The target, a bacterial alpha/beta hydrolase, has this sequence: MQPFIIVGIHNISVERHANYFPEKPFNLLPESFQKELLQGERSPGQKLFAHKIDSDNYLKFIVTELKPYIDEKYSTRKSPEFTAIGGASMGGLISIYALCEYPKVFGKALCLSTHWPGIWSLENNPIPDAFIQYLKANLPSPKSHKVYFDYGDQTLDALYPTLQEKVDAVMTEKGYTAKNWMTVYDKGADHSEKAWAKRFATPLKFAFGK

The starting binder is an antibody Fv: VH: EVQLVESGGGLVQPGGSLRLSCAASGFTLSSAFMSWVRQAPGKGLEWVSVILSKTVSFYADSVKGRFTISRHNSKNTLYLQMNSLRAEDTAVYYCARLYYFPDVWGQGTTVTVSS VL: DIVMTQSPSFLSASVGDRVTITCRASQGIGDNLAWYQQKPGKAPKLLIYAASYLESGVPSRFSGSGSGTEFTLTISSLQPEDFATYYCQQNYGGVILTFGQGTKLEIK

The two are predicted to dock like this:
């Protein structure tokens, strides 16, 4: 495995939803649903979004300020081929979004227990379909990009297997193969940092293995 | 206004059964994760169960196999079926909407299990 | 499983005092922590979510801080209506509620 630098980006969990919820998929939602998520009654959306959804500015900060600073300071390999973005849960969502929005910066996305529902709801939730629509239109070339997904089946991850199947179908439709994409089912795993830490070597070997 | 109202509590003998109801208003219950939390007299809060979807529910070990969480979408109502009741099940039972954190709670309904 | 431990279990203080209540998680939970107030005979009321965010309608004398394994609820100037039991809580697996044992606050 080649040497690599891990840059951890701290984000407060309430701001995490506003900064991590992908803006373009959000804008594909029905307008009434968008308002429900953002508006001022004591609705579920109000507690998840401390401010307007601002993921495009969050990614712009990473791409235009943070990465150049790190690359200058540490003499890194700067190209997309050597640059991955990854995270778990909502971090998985923003990671695949970053790959799609900045394919000339990020060559790899490492998405653990990706929270395709986007909120704490599944039934009557249009968010997963909005992500499917977005990915069909925006996934970058499989020739130059790698994507890793995983999920378990306990706790919140119990919602993910059928949603990931739909995403996997999009990956195949867009020409991704075992050379540049994998989805890992971690049977019995739950939605926890302990579970993600236990399997984290797998996405790293996929991204940076020899 | 978002509200949750529990009902169906009462006095029941050990080994008996009881069904609690939680009526939701001001939001669509089937689009939310819903939980039951109980509090024994003079004790702290104890999580009992959560329902995420029609087919996905989880239970505390202390009630697993005896309690069943469910919901009726057209009635906008959450249920807790409690079977094989024991004295240690005596508590106030709250329903709560789980949206990141429990953000809306009902007033509670009291279950007493005694001879 | 994650165990949430509050200290102290009981606290007695005077009106106007600054009060702190501590919650410790048995492993790191980031900022995945909420604080609740429960008055006798009432349902719990959310005060603080995501460790430090004040719920709408909660007085500004309440504040939360901490991350990782150690968290603090602070009441900057205790009022008579703050007599209650306080609970910390985190979500295991995003959906399983884990509560601290509670801190009973008595006003002198």
């Amino acid at each position: 495995m080649q040497p690599f630098i891990i840059v951890g980006i701290h984000n407060i969990s309430v701001e995490r939803h506003a900064n991590y919820f992908p803006e373009k998929p959000f804008n594909l939602l029905p307008e009434s649903f968008q308002k429900e998520l953002l508006q001022g009654e004591r609705s579920p959306g109000q507690k998840l979004f401390a401010h307007k959804i601002d993921s495009d500015n969050y990614l712009k900060f990473i791409v235009t300020e943070l990465k150049p600073y790190i690359d200058e300071k540490y003499s890194t390999r700067k190209s997309p081929e050597f640059t991955a973005i990854g995270g778990a849960s909502m971090g998985g969502l923003i990671s695949i979004y970053a790959l799609c929005e900045y394919p000339k910066v990020f060559g790899k996305a490492l998405c653990l227990s990706t929270h395709w529902p986007g909120i704490w709801s599944l039934e009557n939730n249009p968010i997963p379909d909005a992500f499917i629509q977005y990915l069909k239109a925006n996934l970058p070339s499989p020739k130059s990009h790698k994507v890793y997904f995983d999920y378990g089946d306990q706790t919140l991850d119990a919602l993910y297997p059928t949603l990931q199947e739909k995403v996997d179908a999009v990956m195949t439709e867009k020409g991704y193969t075992a050379k540049n994409w994998m989805t890992v089912y971690d049977k019995g795993a739950d939605h926890s940092e302990k579970a993600w830490a236990k399997r984290f070597a797998t996405p790293l070997k996929f991204a940076f293995g020899k | 206004e978002v509200q949750l109202v529990e009902s169906g509590g009462g006095l029941v003998q050990p080994g008996g059964s009881l069904r609690l109801s939680c009526a939701a208003s001001g939001f669509t219950l089937s689009s939310a994760f819903m939980s039951w939390v109980r509090q024994a007299p003079g004790k702290g809060l104890e999580w009992v169960s959560v329902i995420l979807s029609k087919t996905v529910s989880f239970y505390a070990d202390s009630v697993k196999g005896r309690f069943t969480i469910s919901r009726h979408n057209s009635k906008n109502t959450l249920y807790l079926q409690m079977n094989s009741l024991r004295a240690e099940d005596t508590a106030v039972y709250y329903c709560a909407r789980l949206y990141y954190f429990p953000d809306v709670w009902g007033q509670g309904t009291t279950v007493t299990v005694s001879s | 499983d994650i165990v949430m431990t509050q200290s102290p279990s009981f606290l007695s203080a005077s009106v106007g005092d600054r009060v702190t209540i501590t919650c410790r998680a048995s492993q790191g939970i980031g900022d995945n922590l909420a604080w609740y107030q429960q008055k006798p005979g009432k349902a719990p009321k959310l005060l603080i979510y995501a460790a430090s965010y004040l719920e709408s309608g909660v007085p500004s004398r309440f504040s939360g801080s901490g991350s990782g394994t150690e968290f603090t609820l602070t009441i900057s100037s205790l009022q008579p209506e703050d007599f209650a039991t306080y609970y910390c809580q985190q979500n295991y697996g995003g959906v399983i509620l884990t509560f601290g044992q509670g801190t009973k606050l008595e006003i002198k």

Everything said here about binding, structures and outcomes alike, is computed rather than measured. Numbering runs sequentially along each chain, and binder residues are marked VH or VL.

The site is made of several loops and parts of helices. It includes a hydrophobic patch formed by the target's Trp120, Leu156 and Leu159, against which VH Phe33 rests. CDR-H2 lies along target Ala158 and Leu159, while CDR-L3 meets Thr155, Leu156 and Asp190. Toward the edges, VH Arg71 forms a salt bridge with target Glu123, CDR-H3 reaches Arg42 and Leu48, and VL side chains meet the target's stretch from Ile12 to Glu15.

## VH Phe33Pro + VL Gly94Ile

The first mutant, VH Phe33Pro + VL Gly94Ile, is strongly disfavored by the calculation relative to the starting design. VH Phe33 originally lies against target Trp120, Ser121, Leu156 and Leu159, and VL Gly94 just grazes Trp120 and His191. The mutant cannot be placed reliably on the target. Proline removes a broad aromatic face and isoleucine adds bulk where there was no side chain, so either swap could be responsible.

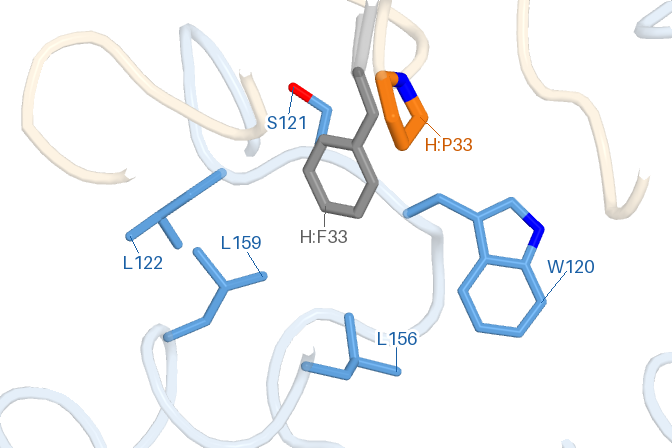
VH Phe33Pro, with the old side chain in gray, the new one in orange, and target residues including Trp120, Leu156 and Leu159 in blue. Only one of the repeated predictions is pictured each time, with dashes for its possible hydrogen bonds; a bond that most other predictions lack is treated as absent in the text.

## VH Tyr99Asn + VH Tyr100Phe

The calculation is essentially indifferent to VH Tyr99Asn + VH Tyr100Phe, and the starting design is kept. VH Tyr99 leans on target Leu48 and Trp120, whereas the asparagine touches Arg42 instead. Phenylalanine at VH 100 stays against target Trp120 but, lacking the hydroxyl, gives up the hydrogen bond and packing with Ser13. VL Tyr92 also loses touch with target Thr155. These contacts appear either dispensable or offset by the new one.

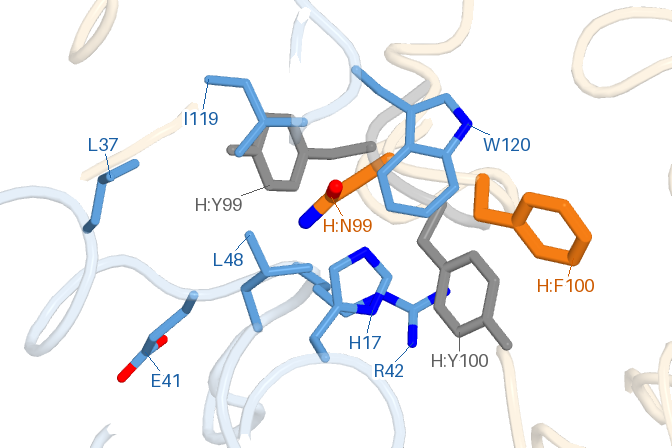
VH Tyr99Asn + VH Tyr100Phe, shown with target residues including Arg42, Leu48 and Trp120.

## VH Arg97Tyr + VH Tyr100Val

Combining VH Arg97Tyr + VH Tyr100Val gives a heavily disfavored mutant. Before the swaps, VH Arg97 hydrogen-bonds to the backbone of target Arg42, and VH Tyr100 engages Ser13 and Trp120. Afterward, no dependable binding mode emerges. Unlike phenylalanine, valine offers target Trp120 no ring, which may matter, but that effect cannot be separated from the loss of the arginine.

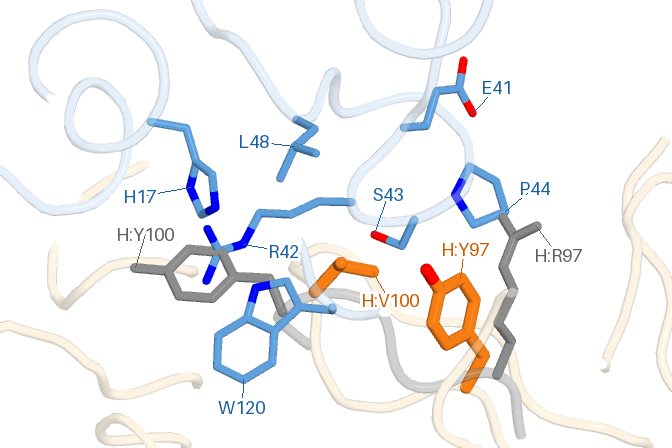
VH Arg97Tyr + VH Tyr100Val near target Glu41 to Pro44, Leu48 and Trp120.

## VH Ala32Tyr + VH Pro102Leu

VH Ala32Tyr + VH Pro102Leu is disfavored by a wide margin. VH Ala32 only brushes target Trp120 and Ser121, VH Pro102 has no consistent partner on the target, and the mutant's placement is uncertain. The contacts therefore explain little. Crowding by the tyrosine and a change in the shape of CDR-H3 are both possible.

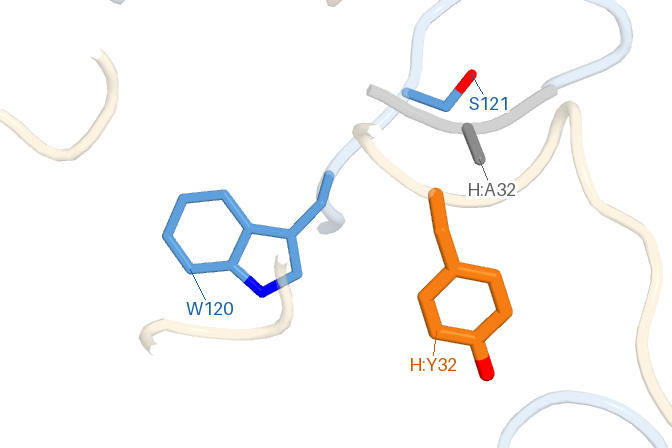
VH Ala32Tyr beside target Trp120 and Ser121.

## VL Tyr49Arg

The calculation disfavors the framework swap VL Tyr49Arg. The tyrosine rests on target Val14. The arginine instead lies along target Ser43 and Gln46 and hydrogen-bonds to the backbone of Arg42, bringing its own positive charge close to that residue's.

CDR-H3 rearranges its contacts too. VH Arg97 loses its bond to the target's Arg42 backbone, and VH Tyr99 leaves Leu48 and Trp120 for Glu41. VH Leu98 gains contact with target Trp120, and VH Tyr100 a hydrogen bond to His17. Charge repulsion and the displaced contacts plausibly outweigh these gains.

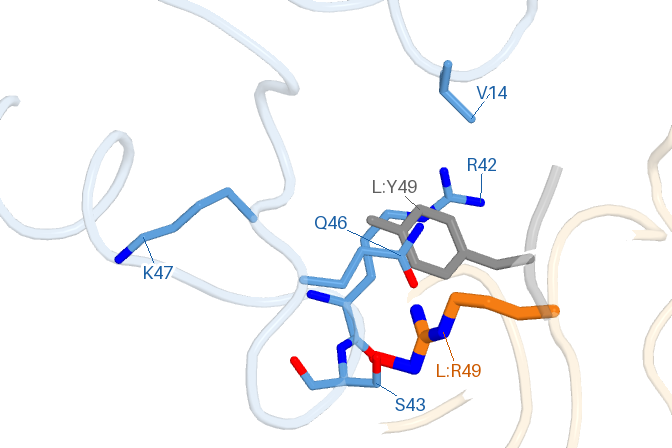
VL Tyr49Arg with target Val14, Arg42, Ser43, Gln46 and Lys47.

## VL Val95Asn

With VL Val95Asn alone, the design is sharply disfavored. The valine nestles against target Thr155 and Leu156, and the mutant has no trustworthy position on the target. Asparagine is similar in size, so polarity is the likely problem: an amide is costly to bury against a leucine unless it finds hydrogen-bond partners.

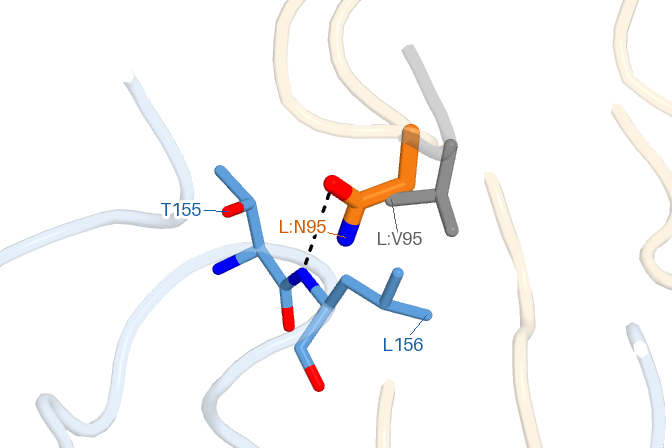
VL Val95Asn next to target Thr155 and Leu156.

## VL Gly93Arg

The mutant VL Gly93Arg is strongly disfavored. The glycine uses its backbone to hydrogen-bond with target Thr155 and with the backbone of Leu156, which requires a close approach. With arginine, the prediction settles on no clear complex. There may be no room for a side chain, or the loop may need a conformation that only glycine adopts easily.

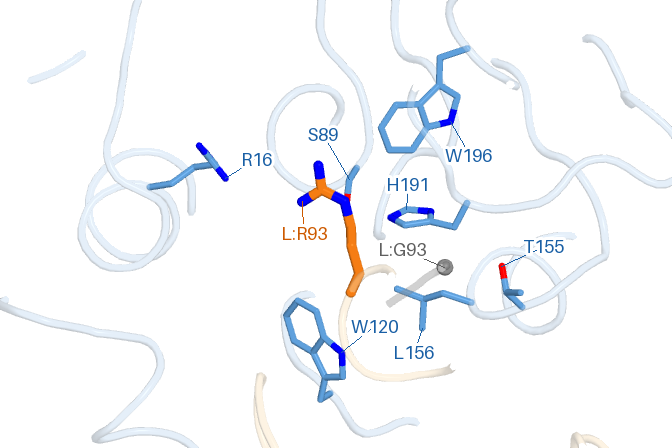
VL Gly93Arg, overlaid on the earlier design's pose, among target residues including Trp120, Thr155, Leu156 and His191.

## VL Asp31Thr

VL Asp31Thr is favored by the calculation, and this mutant becomes the best design so far. The aspartate sits against target Ser13 and hydrogen-bonds to its side chain and backbone. Threonine retains only the side-chain bond, and elsewhere VH Tyr99 loses contact with target Trp120. The contacts do not account for the gain. One possibility is that a neutral hydroxyl sheds its water more cheaply than a carboxylate does.

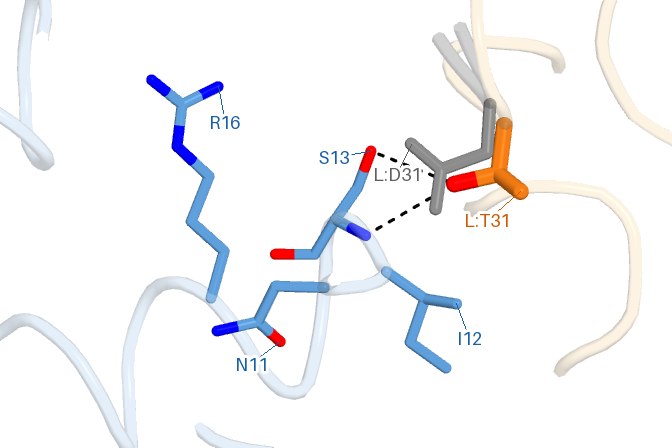
VL Asp31Thr with target Asn11, Ile12, Ser13 and Arg16.

## VH Ser31Asp + VH Val56Ile

Added to the design carrying VL Thr31, VH Ser31Asp + VH Val56Ile is favored, and both swaps pass into the best design so far. The aspartate preserves the serine's backbone hydrogen bond to target Ser121, adds a hydrogen bond to Asn124 and touches Arg42, whose positive charge should suit an acidic neighbor. The isoleucine covers target Ala158 and Leu159 as the valine did, with a little more nonpolar surface. The new contacts belong to VH Asp31, but the swaps arrive together and neither can be credited alone.

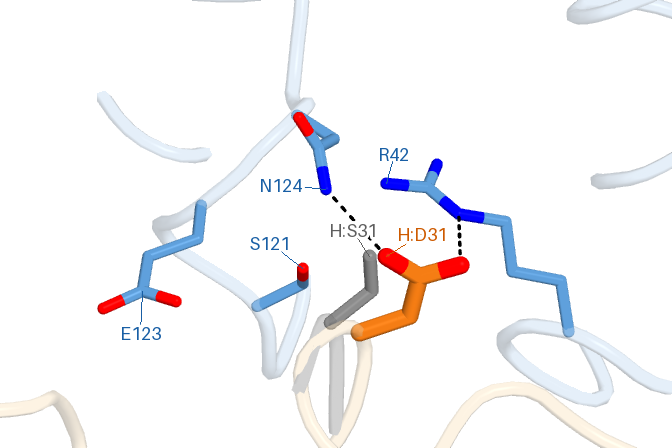
VH Ser31Asp with target Arg42, Ser121, Glu123 and Asn124.

## VL Thr31His + VL Gly93Ser

Against the updated best design so far, VL Thr31His + VL Gly93Ser is greatly disfavored. In the parent, VL Thr31 touches target Ser13 and VL Gly93 keeps its backbone bonds to Thr155 and Leu156. The mutant yields no credible arrangement. This fits the idea that VL 93 cannot take even a small side chain, although the bulkier histidine could also be the cause.

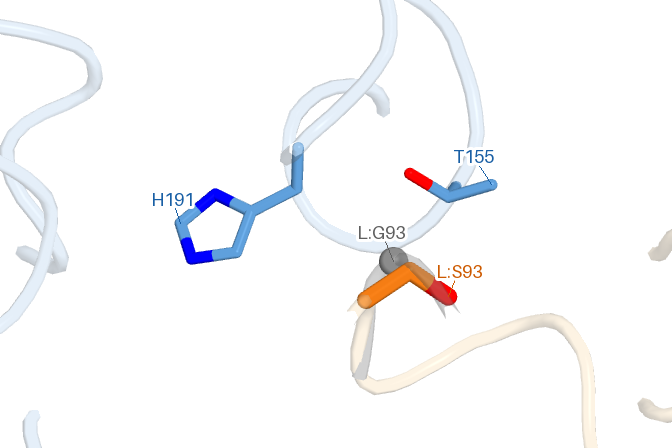
VL Gly93Ser, superimposed on the earlier design's pose, with target Thr155 and His191.

## VH Ser53Asp + VH Ile56Val

The calculation strongly disfavors VH Ser53Asp + VH Ile56Val. VH Ser53 makes only glancing contact with target Leu122 and Glu123, while VH Ile56 covers Ala158 and Leu159. The mutant's contacts cannot be assigned with confidence. Since earlier designs accommodate valine at VH 56, suspicion falls on the aspartate, which might repel target Glu123 or disturb CDR-H2, though this pair does not isolate it.

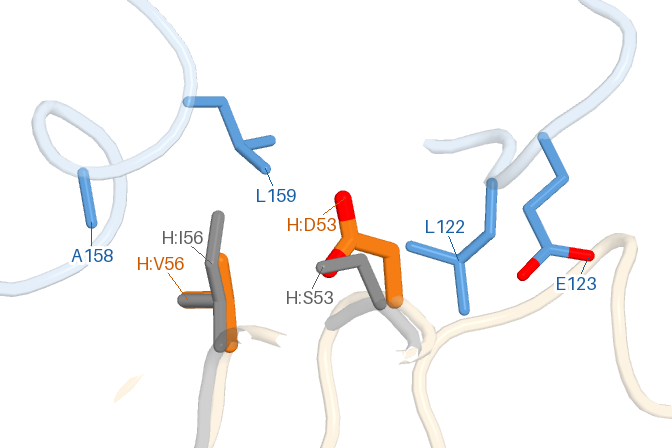
VH Ser53Asp + VH Ile56Val with target Leu122, Glu123, Ala158 and Leu159.

## VH Phe33Ile

On its own, VH Phe33Ile is heavily disfavored. Phenylalanine spans target Trp120, Ser121, Leu156 and Leu159, whereas isoleucine reaches only Trp120. Hydrophobic character alone seems insufficient here. The longer, flat side chain probably matters because it bridges the target's loop and the neighboring helix.

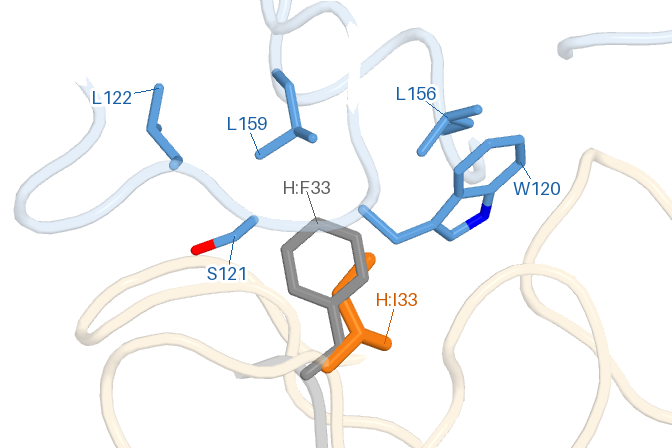
VH Phe33Ile among target Trp120, Ser121, Leu122, Leu156 and Leu159.

## VH Ser53Gly

The swap VH Ser53Gly leaves the design disfavored by a large margin. The serine's faint contact with target Leu122 and Glu123 hardly explains why the mutant lacks a well-defined placement. Glycine adds neither bulk nor charge, so a structural role is more plausible: serine may help hold CDR-H2 in shape. That reading also fits the mutant carrying aspartate here.

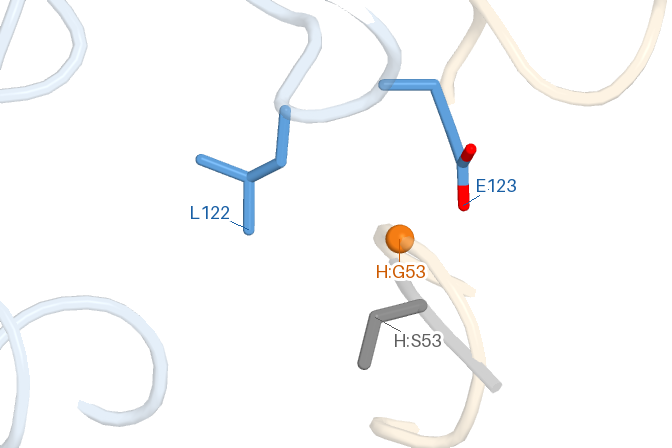
VH Ser53Gly beside target Leu122 and Glu123.

## VH Leu52Val + VL Gly28His

VH Leu52Val + VL Gly28His is strongly disfavored by the calculation. VH Leu52 meets target Leu159, VL Gly28 makes no lasting contact, and the mutant's complex is too uncertain to interpret. Valine may fall short of the target's leucine, or histidine may distort CDR-L1. The two effects remain unresolved.

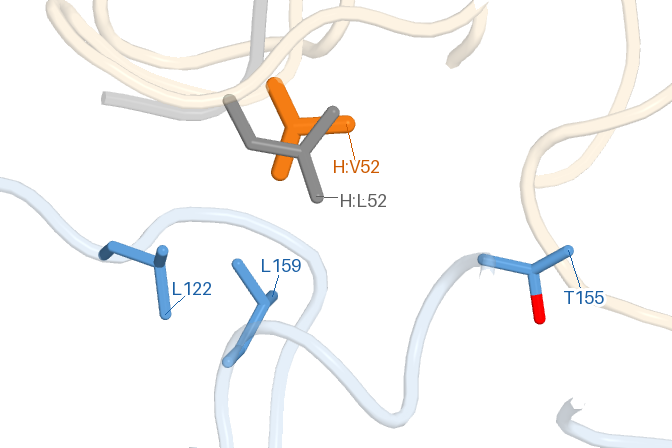
VH Leu52Val with target Leu122, Thr155 and Leu159.

## The resulting design

The best design overall carries VH Ser31Asp + VH Val56Ile + VL Asp31Thr: VH: EVQLVESGGGLVQPGGSLRLSCAASGFTLSDAFMSWVRQAPGKGLEWVSVILSKTISFYADSVKGRFTISRHNSKNTLYLQMNSLRAEDTAVYYCARLYYFPDVWGQGTTVTVSS VL: DIVMTQSPSFLSASVGDRVTITCRASQGIGTNLAWYQQKPGKAPKLLIYAASYLESGVPSRFSGSGSGTEFTLTISSLQPEDFATYYCQQNYGGVILTFGQGTKLEIK

It is favored over the start, and its interface is predicted with confidence. In this model VH Tyr99 and VH Tyr100 both lie against target Leu48 and Trp120, and the backbone of VL Gly94 hydrogen-bonds to Trp120. VL Tyr49 now rests on target Lys47, and the bond from VH Arg97 to target Arg42 is absent.

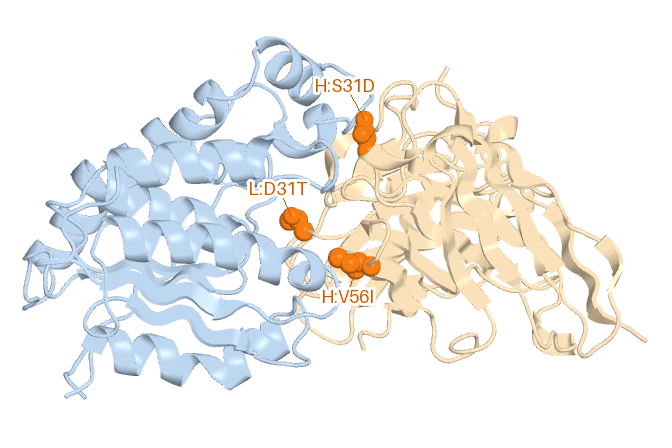
The whole final complex, with the target in pale blue, the binder in pale orange and the side chains that differ from the start as orange spheres.

## What the target asks of a binder

The predictions favor nonpolar cover over the target's Trp120, Leu156, Ala158 and Leu159. This means an aromatic ring at VH 33, accompanied by aliphatic side chains at VH 52, VH 56 and VL 95. They also favor glycine at VL 93, whose backbone bonds to target Thr155 and Leu156, and serine at VH 53, despite its slight contact. Glycine at VL 94 and a ring at VH 100 look worth keeping, though the evidence there, as for VH 52 and VH 56, comes only from paired swaps.

At the rim, the calculation prefers threonine to aspartate at VL 31, opposite target Ser13. It also prefers aspartate at VH 31, near target Arg42 and Asn124, when paired with isoleucine at VH 56. It disfavors removing the ring at VH 33, placing an amide at VL 95, adding a side chain at VL 93, replacing VH Ser53, and bringing a positive charge at VL 49 up against target Arg42.